A lysine on a helix supplies the one dependable charge in an otherwise largely hydrophobic and aromatic patch of the target, a GNAT family acetyltransferase from Bacillota. The binder is a nanobody, numbered sequentially along its chain rather than by an antibody scheme. All structures and outcomes here are computed predictions, plausible but not checked by experiment.

Target sequence: MIERVLPFQFIKKSPLYGSYQGMNYRVTEMKGQLEVCTFPGPFAFWHTPEEKKTYQYFDYTEEGYEQAIQYLNEAWEAKDWR

Starting nanobody: QVQLVESGGGLVQAGGSLRLSCAASGRTSSISLMGWFRQAQGKEREFVATIDTKDGDTYYTNSVKGRFTISRDDATNTVYLQMNSLKPEDTAIYYCAAYRLPLEDDDEQLVTVVYWGQGTQVTVSS

Predicted structure:
Amino acid sequence: MIERVLPFQFIKKSPLYGSYQGMNYRVTEMKGQLEVCTFPGPFAFWHTPEEKKTYQYFDYTEEGYEQAIQYLNEAWEAKDWR
Amino acid sequence: QVQLVESGGGLVQAGGSLRLSCAASGRTSSISLMGWFRQAQGKEREFVATIDTKDGDTYYTNSVKGRFTISRDDATNTVYLQMNSLKPEDTAIYYCAAYRLPLEDDDEQLVTVVYWGQGTQVTVSS
């Protein structure tokens, strides 16, 4: 289960790059929204082809960040990333 | 790697003060944020405070605002948490955390890395 490790204020300062059981992800501020990208291994975000990346957007708020974390867990459960 | 060494915990009466220290050593140049979390018995680890290592911006959880102050000595990569007006509810193990971001040209670091200290016990008696 992916848990909120960074407080919301970190996302403004720096993207969060993470990995959970075969699912890689980036959470970052983008044009006033929270942008969440999921992608498979084994390569880092910048070395992963764009066609393997899936994007979702949430409001740039504490609630939107909670929704982003919930989405990551749902995305992990939705297919076999392992 | 990054090593974090915490100190300053102890037993204190309600209303008292403690100052926690966390010294970072090792590959510290890419650390972007440092901060403090705490874990009370039977509860999840919760965020307390952070400081940005470049511009010094701070952020606090609501329950400690006005009582706790986070600061950093840039020369020694040491972060402090000054805890004033302590309450029994502040009793917890306090953990130092440091965040290292991946570099775009470094194939050996693919994710944001969080380093944790071993923790220091703070006990506030009534």
């Amino acid at each position: 289960m992916i848990e909120r490790v960074l407080p919301f204020q970190f996302i403004k300062k720096s993207p969060l790059y993470g990995s959970y059981q075969g699912m890689n992800y980036r959470v970052t501020e983008m044009k006033g929204q929270l942008e969440v990208c999921t992608f498979p291994g084994p390569f880092a975000f910048w070395h992963t082809p764009e066609e393997k990346k899936t994007y979702q957007y949430f409001d740039y708020t504490e609630e939107g960040y909670e929704q982003a974390i919930q989405y990551l867990n749902e995305a992990w459960e939705a297919k076999d990333w392992r | 790697q990054v090593q974090l060494v915490e100190s300053g915990g102890g037993l204190v009466q309600a209303g008292g003060s403690l100052r926690l220290s966390c010294a970072a050593s090792g590959r510290t140049s890419s650390i972007s944020l440092m901060g403090w979390f705490r874990q009370a018995q039977g509860k999840e680890r919760e965020f307390v405070a952070t400081i940005d290592t470049k511009d010094g911006d701070t952020y606090y959880t609501n329950s400690v605002k006005g009582r706790f102050t986070i600061s950093r000595d840039d020369a020694t990569n040491t972060v402090y948490l000054q805890m004033n007006s302590l309450k029994p509810e502040d009793t917890a193990i306090y953990y130092c955390a440091a965040y290292r971001l991946p570099l775009e040209d470094d194939d050996e670091q693919l994710v944001t890395v969080v380093y944790w200290g071993q923790g220091t016990q703070v006990t506030v008696s009534s």

Each variant makes substitutions in the parent, the best nanobody so far, and is compared with it.

What does L101->F/Q109->V do in CDR3 of the starting design? It is predicted to strengthen binding, and this variant becomes the parent. The start has no reliable placement on the target, whereas now binder F101 rests against target L6 and S14. V109 finds no lasting partner, so the new aromatic ring is the likelier cause, though the substitutions are not tested separately.

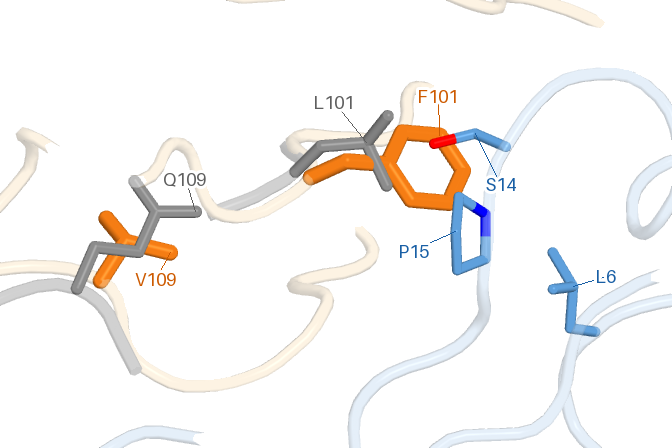
L101->F/Q109->V near target L6, S14 and P15, with old side chains gray, new ones orange and target residues blue. Dashes in these pictures mark polar contacts in a single prediction; the text goes by what most predictions agree on, which may be fewer bonds.

How does Y99->R/P102->R/L103->I, all in CDR3, compare? Binding is predicted to weaken. R99 reaches target F10 and S14 and hydrogen-bonds to their backbone, but gives up the tyrosine's bond to the target V5 backbone. R102 loses the proline's packing on target Y17 and W46, and I103 loses a faint touch on W46. The nanobody shifts, and the contacts it gains apparently fail to repay those lost around these aromatic rings.

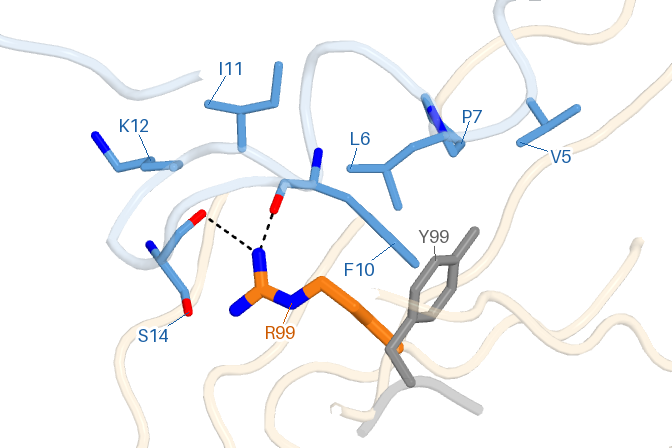
Y99->R beside target V5, L6, F10 and S14.

What follows from K54->R/Y99->F/V111->T? The set is predicted to be helpful and is carried forward. In CDR3, F99 trades the hydroxyl's hydrogen bond for packing on target V5 as well as L6, and framework W116 also settles against V5. T111 keeps the valine's contacts with target Y17 and G18, while R54 in CDR2 only grazes target F10. Better nonpolar cover of V5 is a plausible explanation.

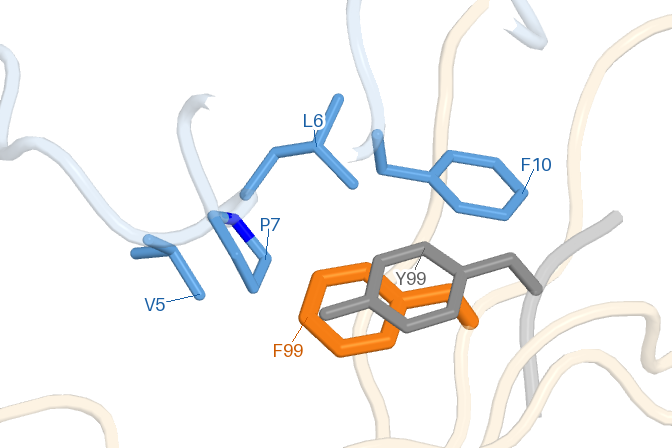
Y99->F beside target V5, L6, P7 and F10.

What about D107->E/T112->L in CDR3? Weaker binding is predicted. Binder residue 112 lies along a target strand, packing on L16 and pairing backbone to backbone with Y17. Leucine keeps both contacts but has no hydroxyl for threonine's additional bond to the Y17 backbone. Framework F37 also leaves target P7, and E107 offers only a brush with target H47 in return.

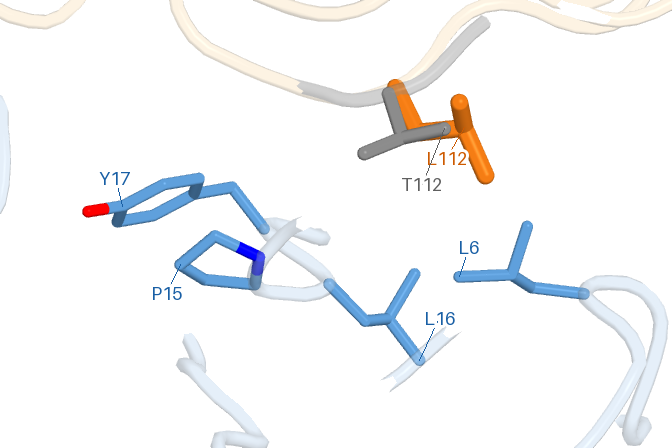
T112->L beside target L6, L16 and Y17.

How does S32->E/F101->I/L110->M fare? It is predicted to weaken binding greatly. I101 merely skims target S14 and P15, where phenylalanine lay against L6, F10 and S14. E32 in CDR1 has no stable contact, and M110 packs on target A44. Binder D52 moves its packing from target F10 to K13, Y59 loses its hydrogen bond to K13, and F37 leaves target V5. Removing the ring at 101 may unsettle this whole side of the interface.

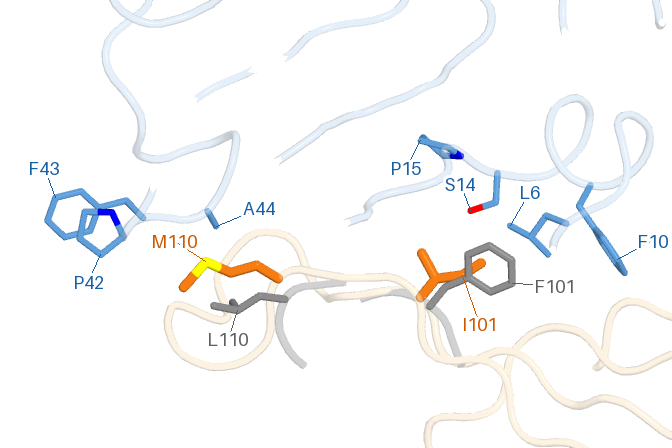
F101->I/L110->M near target L6, F10, S14 and A44.

What is the effect of Y59->F/F101->L/T111->S? The combination is predicted to be harmful. Each new side chain reaches less of the target: F59 in CDR2 keeps Q9 but loses the packing and hydrogen bond with K13, L101 keeps only S14, and S111 keeps G18 but not Y17. The nanobody shifts, and its D55 loses a salt bridge to target K13. Any of these losses could contribute.

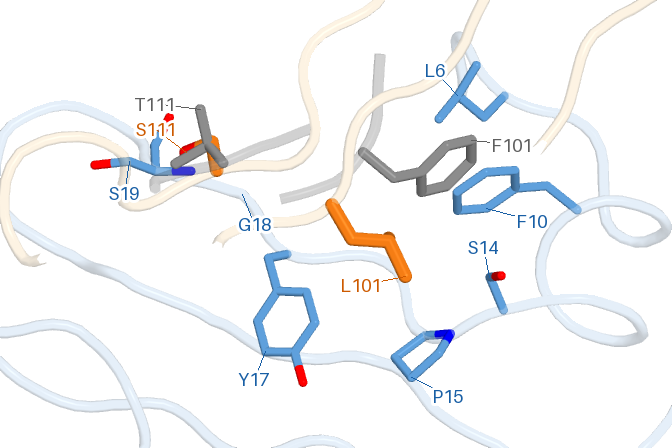
F101->L/T111->S near target L6, F10, S14, Y17 and G18.

Where does S32->N/F99->Y/F101->L leave the design? The model predicts weaker binding. Y99 regains the hydrogen bond to the target V5 backbone and packs on L6 and P7, but L101 hardly reaches target S14, and N32 holds nothing. Binder F37, D52 and Y59 lose the same contacts as in the isoleucine variant, which again suggests that the ring at 101 supports its neighbors.

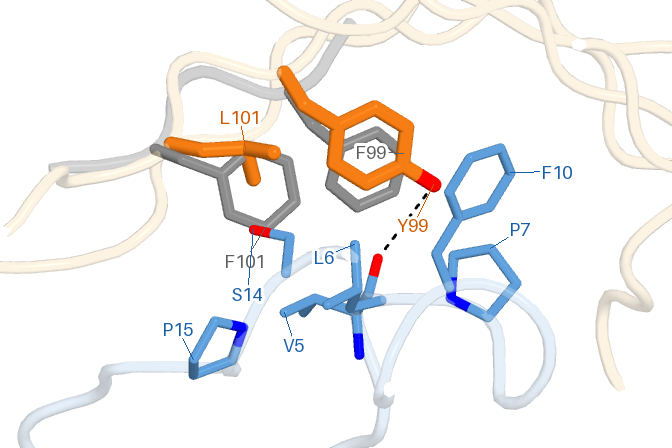
F99->Y/F101->L near target V5, L6, P7, F10 and S14.

What comes of D55->E/E104->D/T112->S? Binding is predicted to weaken sharply, and the nanobody no longer has a reliable placement. In the parent, D55 forms a salt bridge with target K13, E104 brushes target W46, and T112 lies along target L16 and Y17. Each substitution preserves charge or polarity while changing size by a single carbon, so exact reach may matter, but the responsible position cannot be identified.

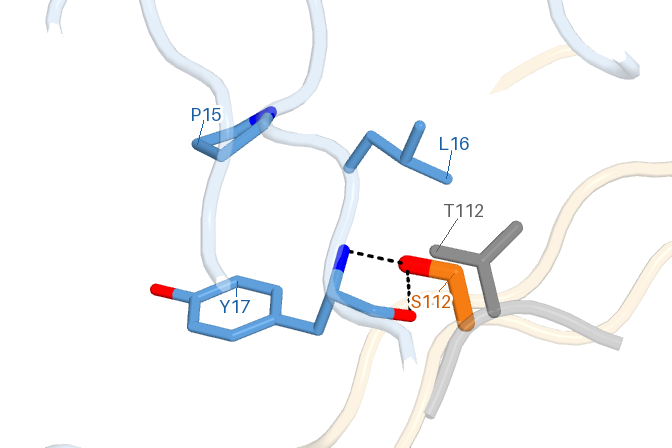
T112->S beside target P15, L16 and Y17.

What does T112->L do alone? It is predicted to be very harmful in this parent. The packing on target L16 and the backbone pairing with Y17 survive, but the hydroxyl's bond disappears and binder F37 comes away from target P7. Leucine seems to give up a polar contact without finding a new partner, although this hardly explains why the penalty is larger than it is alongside D107->E.

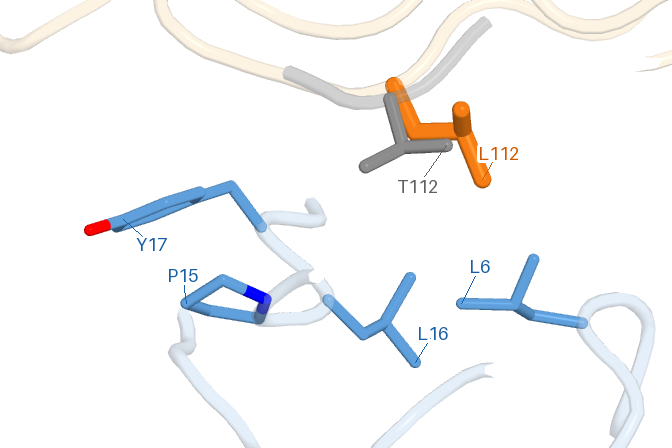
T112->L on its own, beside target L6, P15, L16 and Y17.

How about D57->T/F99->H/L103->S? A large loss of binding strength is predicted. Neutral T57 in CDR2 cannot keep aspartate's salt bridge to target K13. H99 hydrogen-bonds to the target V5 backbone but no longer packs on V5 or L6, and S103 drifts from target W46. Framework F37 and W116 also leave V5. The variant thus erodes both the charge pairing and the nonpolar cover, and probably pays for each.

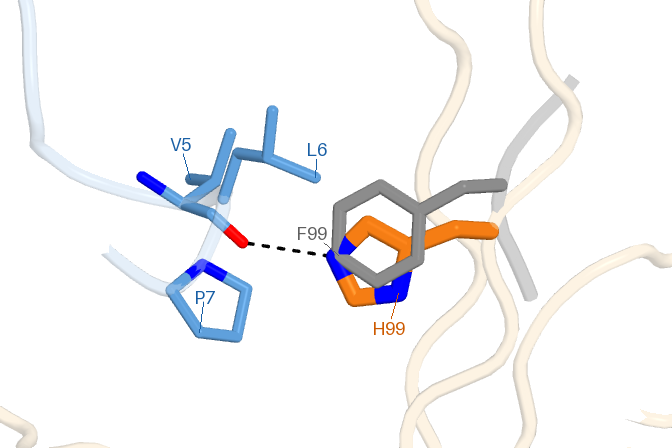
F99->H beside target V5, L6 and P7.

What happens with S32->F/F101->W? These larger aromatics are predicted to weaken binding. F32 gains packing on target S14, but W101 only grazes that residue and loses target L6 and F10. Once more, binder F37, D52 and Y59 let go of contacts with target V5, F10 and K13, respectively. Aromatic character alone seems insufficient at 101, where tryptophan may be too bulky or may be crowded by F32.

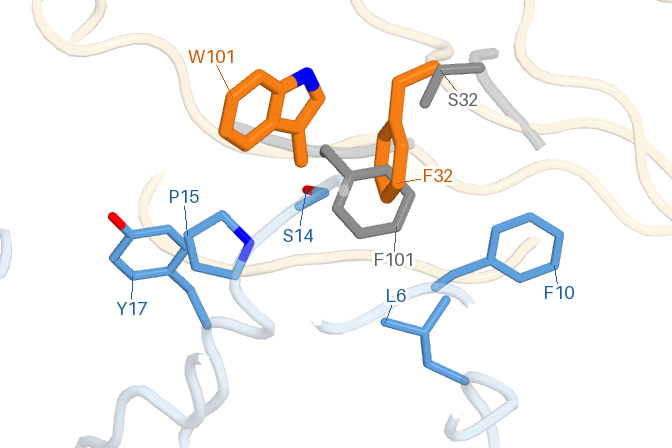
S32->F/F101->W near target L6, F10 and S14.

What does E108->Y/L110->S/T112->L do to CDR3? It is predicted to strengthen binding, giving a new parent. Y108 packs on target P42 and F43, where glutamate had no steady partner. Binder D107 and V109 form backbone hydrogen bonds with target A44 and P42, respectively, and V109 packs on target N24. S110 barely meets target Y17. L112 still lacks the hydroxyl bond, and F37 still leaves target P7, but the leucine now reaches target L6 as well as L16. Since T112->L alone is predicted to be harmful, the accompanying substitutions presumably reseat the loop in a way that accommodates it.

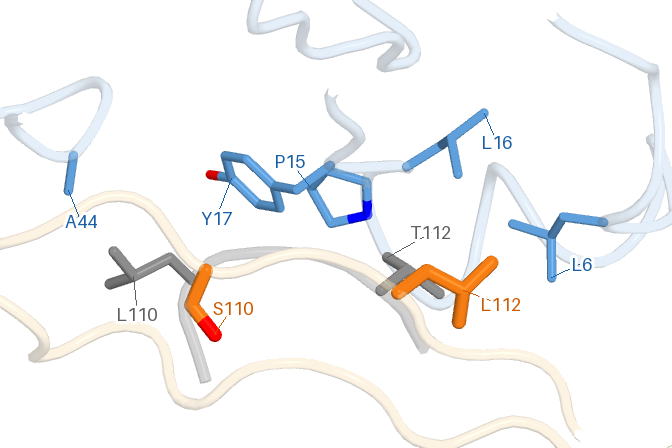
L110->S/T112->L near target L6, L16, Y17 and A44.

What does L112->I change? Weaker binding is predicted for the isomer. It keeps the packing on target L16 and the backbone pairing with Y17, but loses L6. Isoleucine branches closer to the backbone than leucine does, and that shape probably cannot span both target leucines.

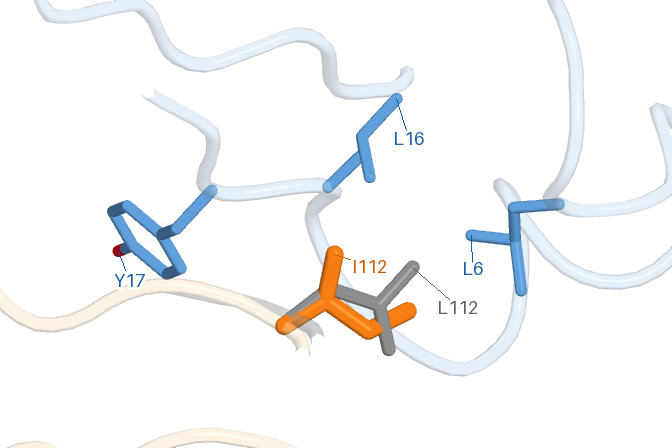
L112->I beside target L6, L16 and Y17.

How does F101->M/V109->M/S110->I perform? It is predicted to be very harmful. M109 spreads over target Y17, G18, N24, F39 and A44 while keeping the backbone bond to P42, and I110 remains marginal. However, M101 loses target S14, binder D52 and Y59 come off target F10, and T111 comes off target Y17. Wider contact at one position appears not to compensate for loosening established contacts elsewhere.

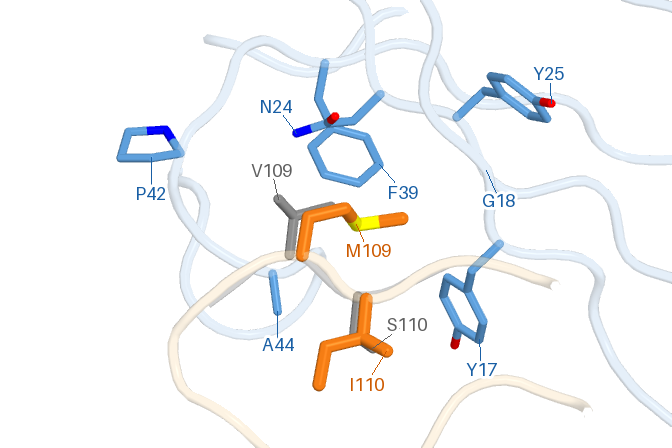
V109->M/S110->I near target Y17, G18, N24, F39, P42 and A44.

What results from D52->W in CDR2? This single substitution is predicted to weaken binding greatly. Tryptophan packs on target F10 and K13 but cannot form aspartate's salt bridge to the lysine. Binder F101 also loses target L6, while Y59 gains target P7. The position seems to need a small acid, with both lost charge and added bulk likely to contribute.

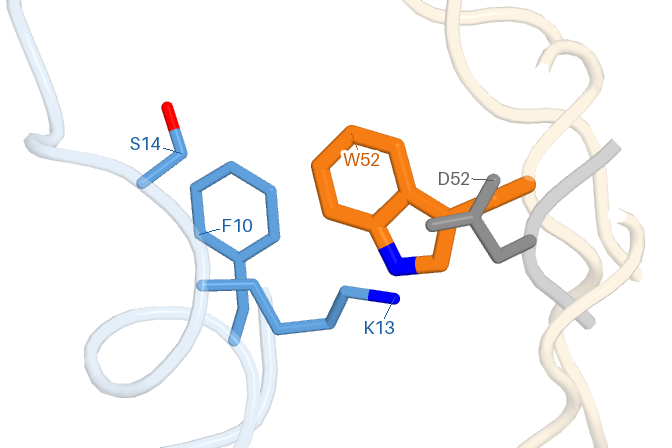
D52->W beside target F10, K13 and S14.

What does D107->E do on its own in the current parent? It is predicted to be helpful and is kept. Glutamate preserves the backbone bond to target A44 and exchanges a hydrogen bond to H47 for packing on F43 and H47. Binder E104 also gains packing on target Y17 and a hydrogen bond to W46. The longer side chain probably pays off because this stretch of CDR3 now lies against the target, whereas it barely made contact when paired with T112->L earlier.

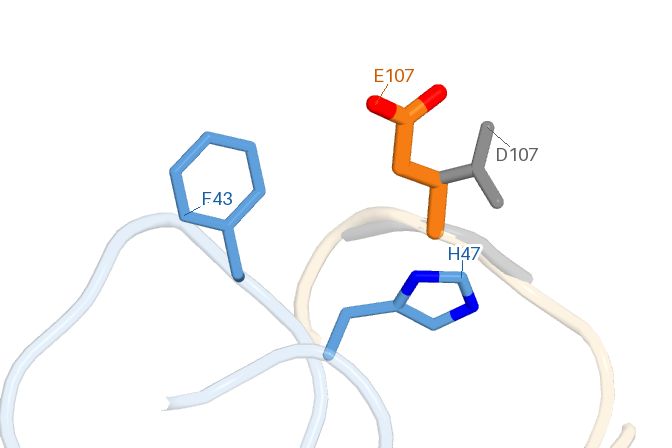
D107->E beside target F43 and H47.

What is the outcome of S29->F/S32->N/D106->S? Binding is predicted to weaken. Neither CDR1 position has a stable contact before or after, and S106 skims target A44 and H47 just as aspartate does. These direct contacts do not explain the result. Binder E104, however, loses its hold on target Y17 and W46, suggesting an indirect effect on the shape of CDR3.

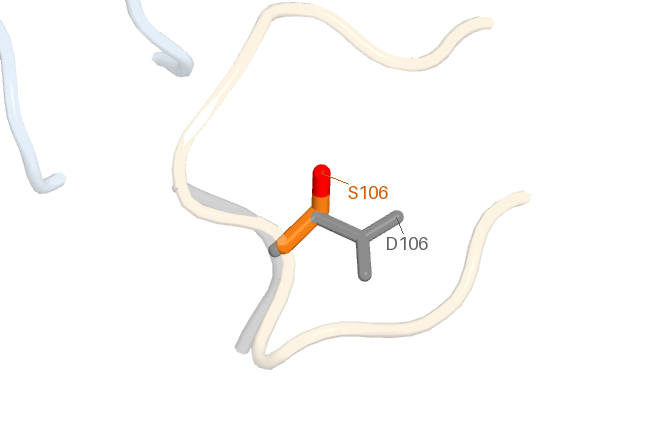
D106->S, with no target residue close enough to be drawn.

The best design overall carries K54->R/Y99->F/L101->F/D107->E/E108->Y/Q109->V/L110->S/V111->T/T112->L. It has a confidently modelled interface and is predicted to bind far more strongly than the start.

Final nanobody: QVQLVESGGGLVQAGGSLRLSCAASGRTSSISLMGWFRQAQGKEREFVATIDTRDGDTYYTNSVKGRFTISRDDATNTVYLQMNSLKPEDTAIYYCAAFRFPLEDDEYVSTLVVYWGQGTQVTVSS

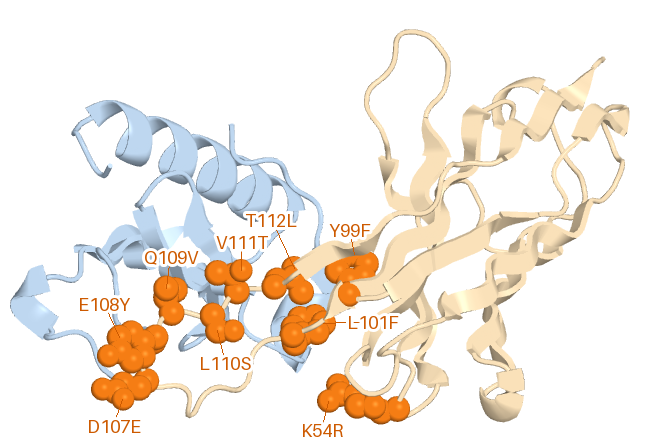
The whole final complex, with the target pale blue, the binder pale orange and side chains that differ from the start as orange spheres.

Around target K13, the predictions favor short acids at binder positions 52, 55 and 57, with Y59 adding a hydrogen bond. The evidence is clearest at 52, the only one changed alone. Over target V5, L6 and F10, they favor phenylalanines at 99 and 101, supported by L33 and framework F37 and W116, with F47 on target P7.

Along the target strand, the model favors T111 and backbone pairing between position 112 and Y17. Leucine suits 112 when accompanied by Y108 and S110; in the earlier parent, threonine is preferred. Toward the target loop from P42 to H47, the favored arrangement has E107, Y108 and V109 combining packing with backbone hydrogen bonds, while P102 rests on target Y17 and E104 bonds to Y17 and W46.

The predictions argue against removing the acids around the lysine, placing bulk at 52, putting basic or strongly polar groups at 99, using isoleucine at 112, or replacing F101, although that last change always comes with others in the losing variants. They also caution against assuming that a conservative substitution is harmless, or that its effect carries over from one parent to another.